The protein component of ribonuclease P from Eubacteriales poses a problem of mixed chemistry. The site is rich in lysine and arginine, but these charges lie among aromatic rings, small polar side chains and exposed backbone, so a binder has to accommodate charged and nonpolar surfaces side by side. We began with a 70-residue minibinder that presented its first helix, a loop and its first strand to the site. All structures and binding outcomes here were computed, not measured.

Target sequence: MKRFPSVKKSADYQRAYQRGKSRANACLAVYVFPNGMEGNRLGISCSKKIGNSVVRHSLARKLREIFRRNKNLKQGLDIIVVVRKASASADYRKIERAYLELCSRHHILEEEETDGAMAEF

Starting binder: EDFFDEMVYYIIEAAFEELGDAGDFDINQNFVRREDDDGNSYYYATVTIEVDGNTYGPFEFKFYYDDDDQ

## Mutant 1: D5K/D24E

Binder Asp5, in the first helix, hydrogen-bonded to target Ser45. Asp24, in the loop, formed a salt bridge with target Arg105, close to the like charge of Glu101. Our model estimated that D5K/D24E greatly diminished binding. No reliable pose emerged, so the new contacts could not be read. Reversing a charge beside a basic surface and lengthening a salt-bridge partner were both plausible causes. The starting design remained the current lead.

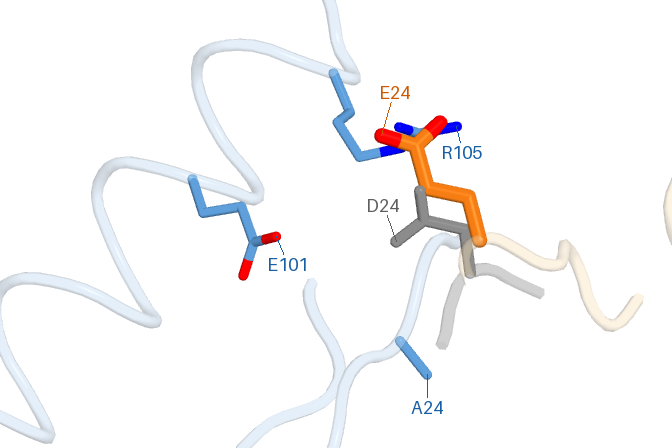
D24E overlaid on the earlier pose near target Ala24, Glu101 and Arg105, with the old side chain gray, the new one orange and target residues blue. Here and below, any dashes link polar atoms that lie close in one sampled model; some don't hold up in repeat predictions, and the text doesn't count them.

## Mutant 2: E1R/F4L

The binder's terminal Glu1 grazed target Ser10, and helical Phe4 packed against Gln14. Swapped into the current lead, E1R/F4L did not appreciably alter predicted binding. Arg1 hydrogen-bonded to target Tyr13 and the Ile44 backbone, while Leu4 lay against Gln14 and Tyr17. Contacts made by a mobile terminus may be worth little. Neither edit was kept.

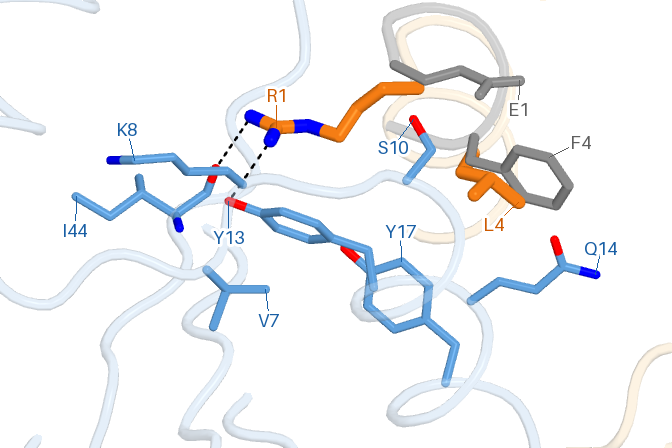
E1R/F4L with target Ser10, Tyr13, Gln14, Tyr17 and Ile44.

## Mutant 3: Q29L

Gln29, on the binder's first strand, packed and hydrogen-bonded against target Tyr31. Q29L rendered the binder more potent in the prediction. Leu29 packed on target Tyr17, and its backbone hydrogen-bonded to the backbones of Tyr17 and Gln18. Binder Asp26 also gained hydrogen bonds to target Ser22, and Glu13 to the Lys85 backbone. A nonpolar side chain against the tyrosine ring probably helped seat the strand. This became the current lead.

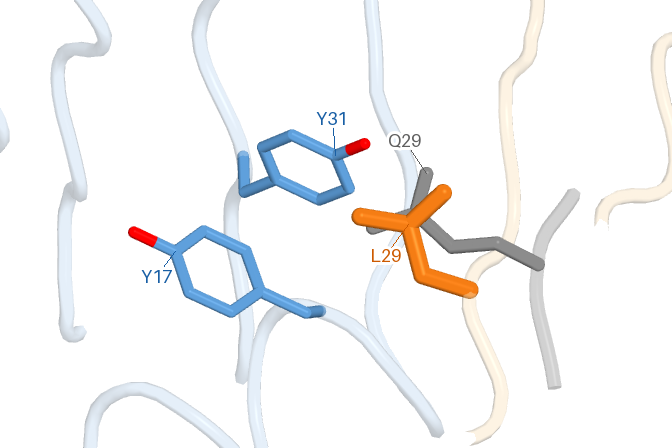
Q29L beside target Tyr17 and Tyr31.

## Mutant 4: F16L/L29R

Binder Phe16, in the helix, rested on target Ala24 and Arg84, while Leu29 lay against Tyr17. Computationally, the binder carrying F16L/L29R bound very unfavorably compared with the current lead. It found no dependable pose. Arginine may have put a charge where nonpolar packing was preferred, or leucine may have lacked reach at position 16, but the pair could not be separated. Both were dropped.

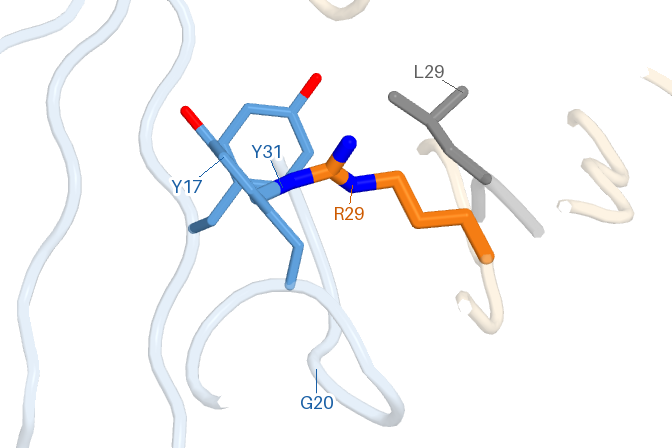
L29R near target Tyr17, Gly20 and Tyr31.

## Mutant 5: E1Q

In the current lead, binder Glu1 had no steady contact with the target. Our model estimated that E1Q left binding essentially unchanged. Gln1 only brushed target Ser10 and Gln14, suggesting that the terminal side chain's charge mattered little. Glu1 stayed.

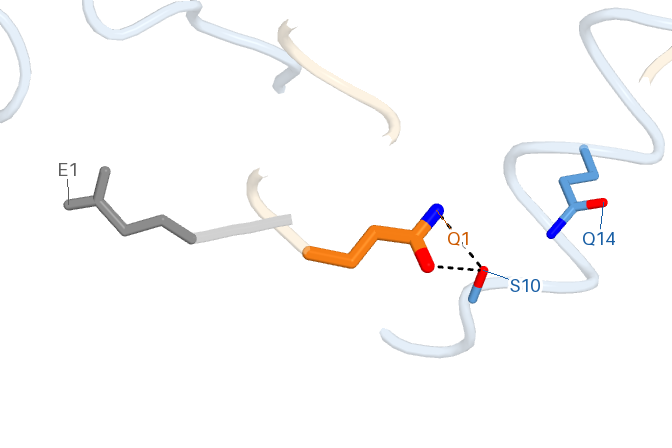
E1Q near target Ser10 and Gln14, with the old binder overlaid on the new pose.

## Mutant 6: A14R/E35V

Neither binder Ala14, in the helix, nor Glu35, in the strand, touched the target consistently. Swapped into the current lead, A14R/E35V boosted predicted binding. The new residues made no steady contact either, so the interface did not explain the gain. Valine favors strands and arginine suits helices, which leaves an effect on the binder's own fold as a possibility. Both edits were carried forward.

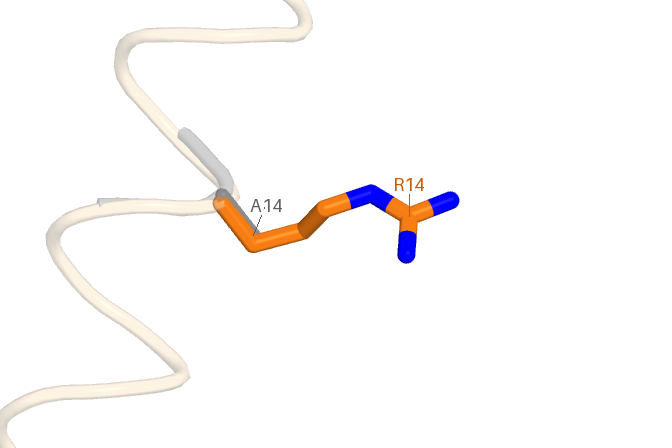
A14R, with no target residue close enough to draw.

## Mutant 7: F4P/E6Q

Binder Phe4 packed on target Gln14, and Glu6, in the same helix, hydrogen-bonded to Ser47 and the Lys48 backbone. F4P/E6Q made the binder less potent in the model. Pro4 lost steady contact, and Gln6 merely skimmed target Ser47, Lys48 and Lys49. Neutral glutamine accepts hydrogen bonds less strongly than a carboxylate, and proline may have disturbed the start of the helix. Neither was kept.

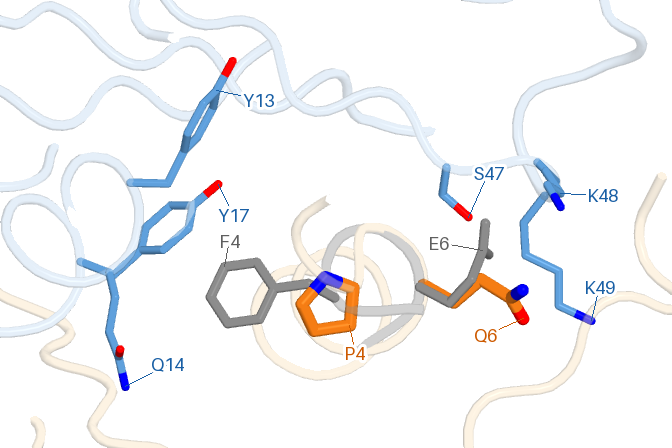
F4P/E6Q with target Gln14, Ser47, Lys48 and Lys49.

## Mutant 8: V8M

Val8, on the binder's helix, packed between target Tyr17 and Val82. Computationally, the binder carrying V8M bound unfavorably compared with the current lead. Met8 kept Tyr17 but exchanged Val82 for Tyr31, and binder Asp26 lost its hydrogen bonds to target Ser22. The longer side chain probably overfilled a space suited to valine, shifting the fit elsewhere. Val8 stayed.

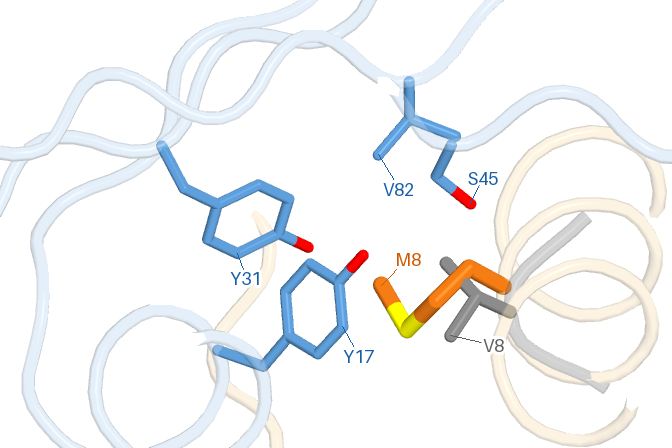
V8M among target Tyr17, Tyr31, Ser45 and Val82.

## Mutant 9: D24A/D26E

Binder Asp24 packed on target Arg23 and paired with Arg105. On the strand, Asp26 formed a salt bridge with target Lys21 and hydrogen-bonded to Ser22. Our model estimated that D24A/D26E sharply diminished binding. Ala24 could form no salt bridge, Glu26 turned to target Arg23, and binder residues 27 to 29 each lost hydrogen bonding to the target. The short carboxylates had probably helped hold this stretch in place, although their shares were unresolved. Both edits were discarded.

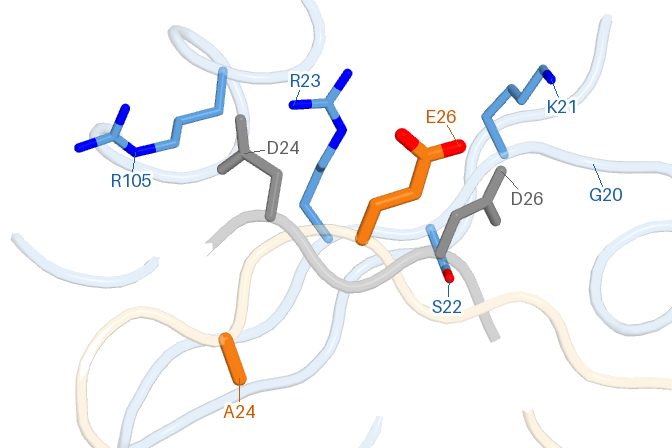
D24A/D26E with target Lys21, Ser22, Arg23 and Arg105.

## Mutant 10: D24E

This edit lengthened binder Asp24, the partner of target Arg105, by one methylene while keeping its charge. Swapped alone into the current lead, D24E severely impaired predicted binding. Glu24 paired with target Arg23 instead of Arg105, and binder Asp26, Asn28 and Asn30 lost hydrogen bonds. The placement of the carboxylate appeared to matter as well as its charge. This edit could also have accounted for the loss in mutant 1. Asp24 stayed.

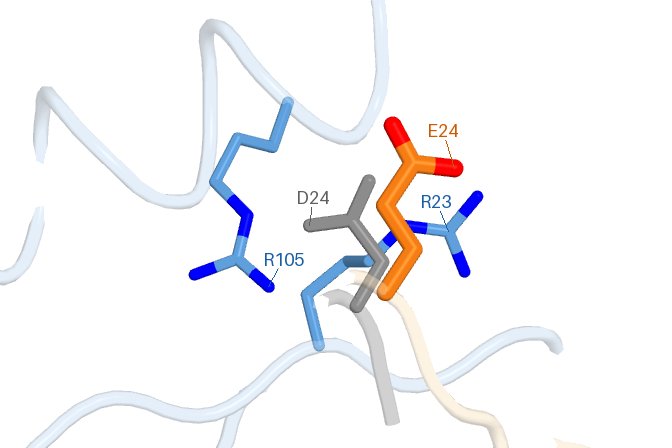
D24E beside target Arg23 and Arg105.

## Mutant 11: A22N

Ala22, in the binder's loop, made no steady target contact. A22N left the binder neither more nor less potent in the prediction. Asn22 grazed target Ala24 and Arg105. Binder Asp21 and Asp24 gained salt bridges to target Arg84 and Arg23, while Asp26 lost a hydrogen bond to Ser22. These shifts may have offset one another, and the edit was not kept.

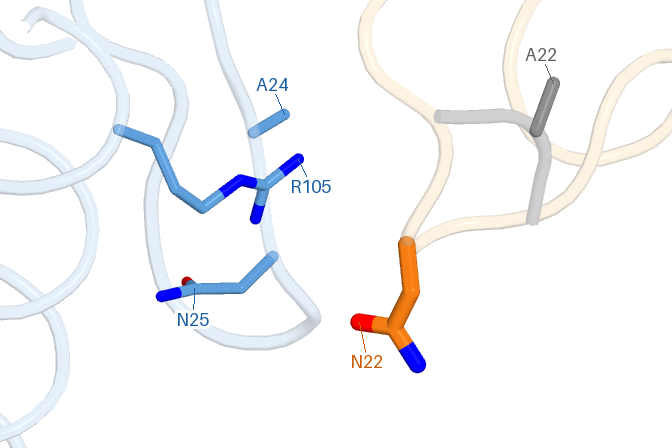
A22N near target Ala24, Asn25 and Arg105, with the old binder overlaid on the new pose.

## Mutant 12: F25I/N28R

On the binder's strand, Phe25 lightly touched target Ser22, Arg23 and Ala24, while Asn28 hydrogen-bonded to the backbones of Tyr17, Gln18 and Gly20. Computationally, the binder carrying F25I/N28R bound favorably compared with the current lead. Ile25 remained marginal. Arg28 packed on target Gln18 and kept the Gly20 bond, despite the like charge of nearby Lys21, and binder Asp24 added a salt bridge to target Arg23. Isoleucine's preference for strands or arginine's packing could have helped. The pair went forward together.

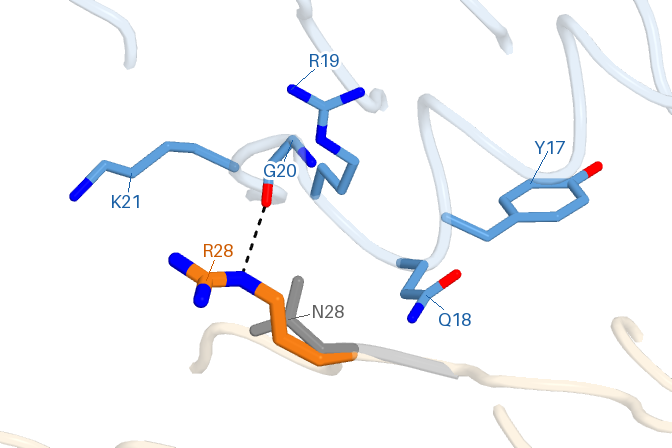
N28R with target Tyr17, Gln18, Gly20 and Lys21.

## Mutant 13: I27Y/R28A

The backbone of binder Ile27 hydrogen-bonded to target Ser22 and Tyr31, and Arg28 engaged Gln18 and Gly20. Our model estimated that I27Y/R28A greatly diminished binding. Tyr27 packed on target Ser22 and Ala24 without those backbone bonds, and Ala28 only brushed Ser22. The bulky ring may have displaced the strand, while alanine removed a hydrogen-bonding side chain. Neither edit was retained.

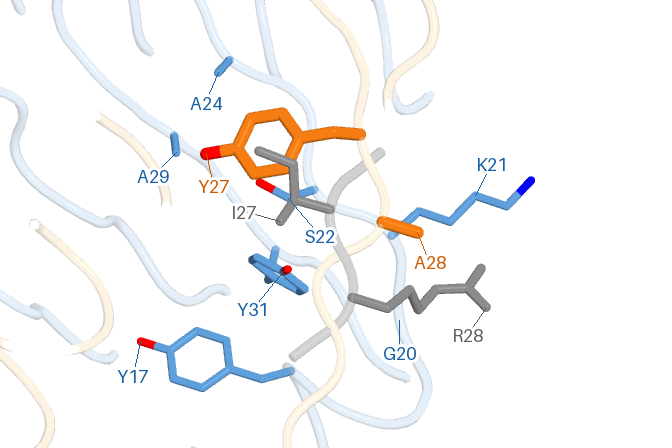
I27Y/R28A with target Gly20, Ser22, Ala24 and Tyr31.

## Mutant 14: F4N

Binder Phe4 still rested on target Gln14. Swapped into the current lead, F4N did not appreciably alter predicted binding. Asn4 hydrogen-bonded to target Ser10 instead. Taken with the leucine in mutant 2, this suggested that the position did not need an aromatic ring. Phe4 stayed.

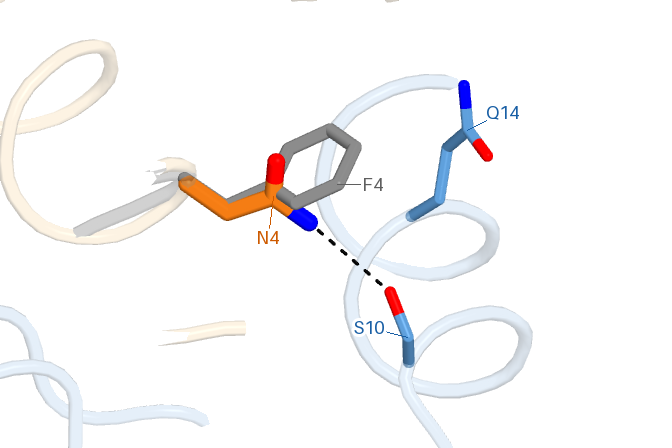
F4N beside target Ser10 and Gln14.

## Mutant 15: F16M

Binder Phe16 lay against target Ala24 and Arg84. F16M rendered the binder more potent in the model. Met16 kept both partners, binder Tyr9 gained packing on target Lys85, and Asp2 formed a salt bridge with Lys48, although Asp24 lost its bridge to Arg23. A flexible nonpolar chain may have let the helix settle better than a rigid ring did. This became the current lead.

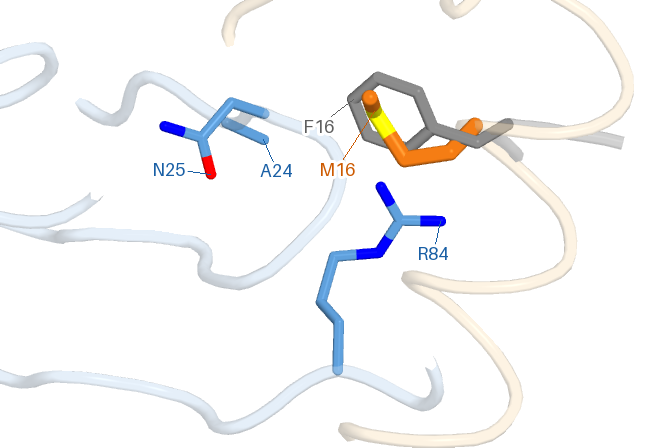
F16M near target Ala24, Asn25 and Arg84.

## Mutant 16: D5N/Y9N

Binder Asp5 hydrogen-bonded to target Ser45 and packed on Cys46. One helical turn away, Tyr9 spanned target Ser47, Lys49, Ile50, Arg84 and Lys85. Computationally, the binder carrying D5N/Y9N bound unfavorably compared with the current lead. Asn5 preserved the Ser45 bond, but Asn9 reached only Ser47. Lost ring packing was a likely cause, though removing the negative charge may also have counted. Both edits were dropped.

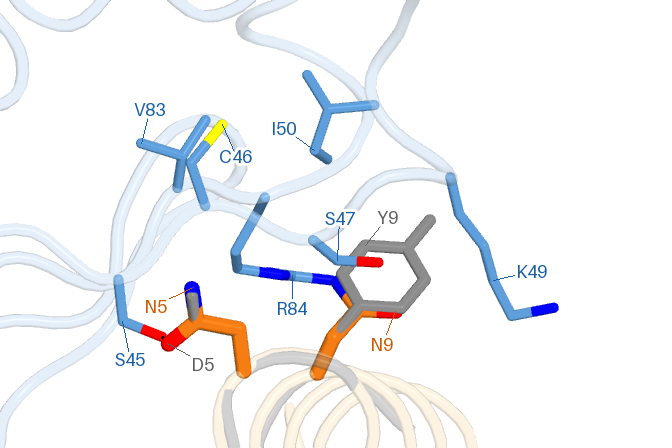
D5N/Y9N with target Ser45, Cys46, Ser47, Lys49, Ile50 and Arg84.

## Mutant 17: Y9W/M16Q

Binder Tyr9 bridged the target segments around Lys49 and Arg84, and Met16 packed on Ala24 and Arg84. Our model estimated that Y9W/M16Q diminished binding. Trp9 retained only target Ser47 and Lys49, and Gln16 only Arg84. The larger ring may have fitted poorly, and a polar amide may have been a worse partner for Ala24's methyl group. Neither was kept.

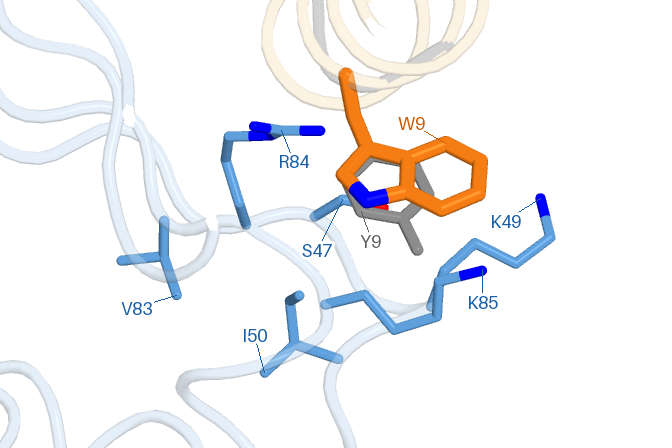
Y9W among target Ser47, Lys49, Ile50, Arg84 and Lys85.

## Mutant 18: V8I

Binder Val8 sat against target Tyr17 and Val82. Swapped into the current lead, V8I impaired predicted binding. Ile8 kept both partners, but neighboring Tyr9 lost its packing on target Arg84. As with methionine, added bulk may have nudged the helix out of place. Val8 stayed.

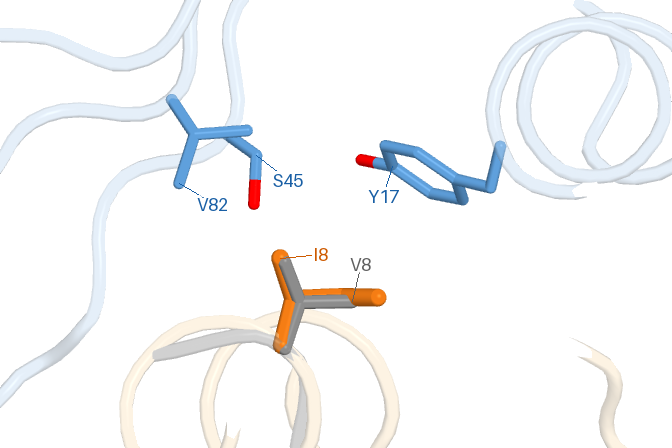
V8I beside target Tyr17, Ser45 and Val82.

## What the target wants from a binder

The best design was mutant 15, carrying A14R/F16M/F25I/N28R/Q29L/E35V. It was predicted to bind far better than the start, with a confidently modelled interface.

Final binder: EDFFDEMVYYIIERAMEELGDAGDIDIRLNFVRRVDDDGNSYYYATVTIEVDGNTYGPFEFKFYYDDDDQ

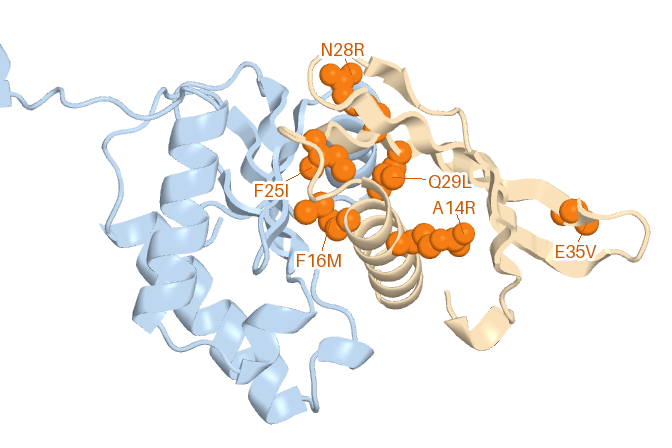
The final complex, with the target pale blue, the binder pale orange and side chains that differ from the start as orange spheres.

Along the binder's helix, the predictions favored closely fitted packing: a small valine at position 8 against target Tyr17 and Val82, tyrosine at 9 reaching from Ile50 to Lys85, and methionine at 16 on Ala24 and Arg84. Ile12, never varied, packed on target Ala29, Val82 and Arg84. Acidic residues surrounded these contacts, with binder Asp2 meeting target Lys48, Asp5 meeting Ser45, Glu6 meeting Ser47 and Glu13 meeting Arg84.

In the loop and strand, the predictions favored aspartate at 24 for target Arg105 and leucine at 29 against Tyr17. The best design also had Asp26 bonded to target Ser22, the Ile27 backbone to Ser22 and Tyr31, Arg28 to Gly20 and Asn30 to Gln18. Binder positions 1, 4 and 22 tolerated some change without predicted gain.

The clearest things to avoid, according to the predictions, were extra bulk at position 8 and a longer acid at 24. Paired edits also cautioned against replacing Tyr9, neutralizing Glu6 or disrupting the strand's hydrogen bonds. On this basic surface, the models favored side chains of the right length and shape, and matching the charge alone was not enough.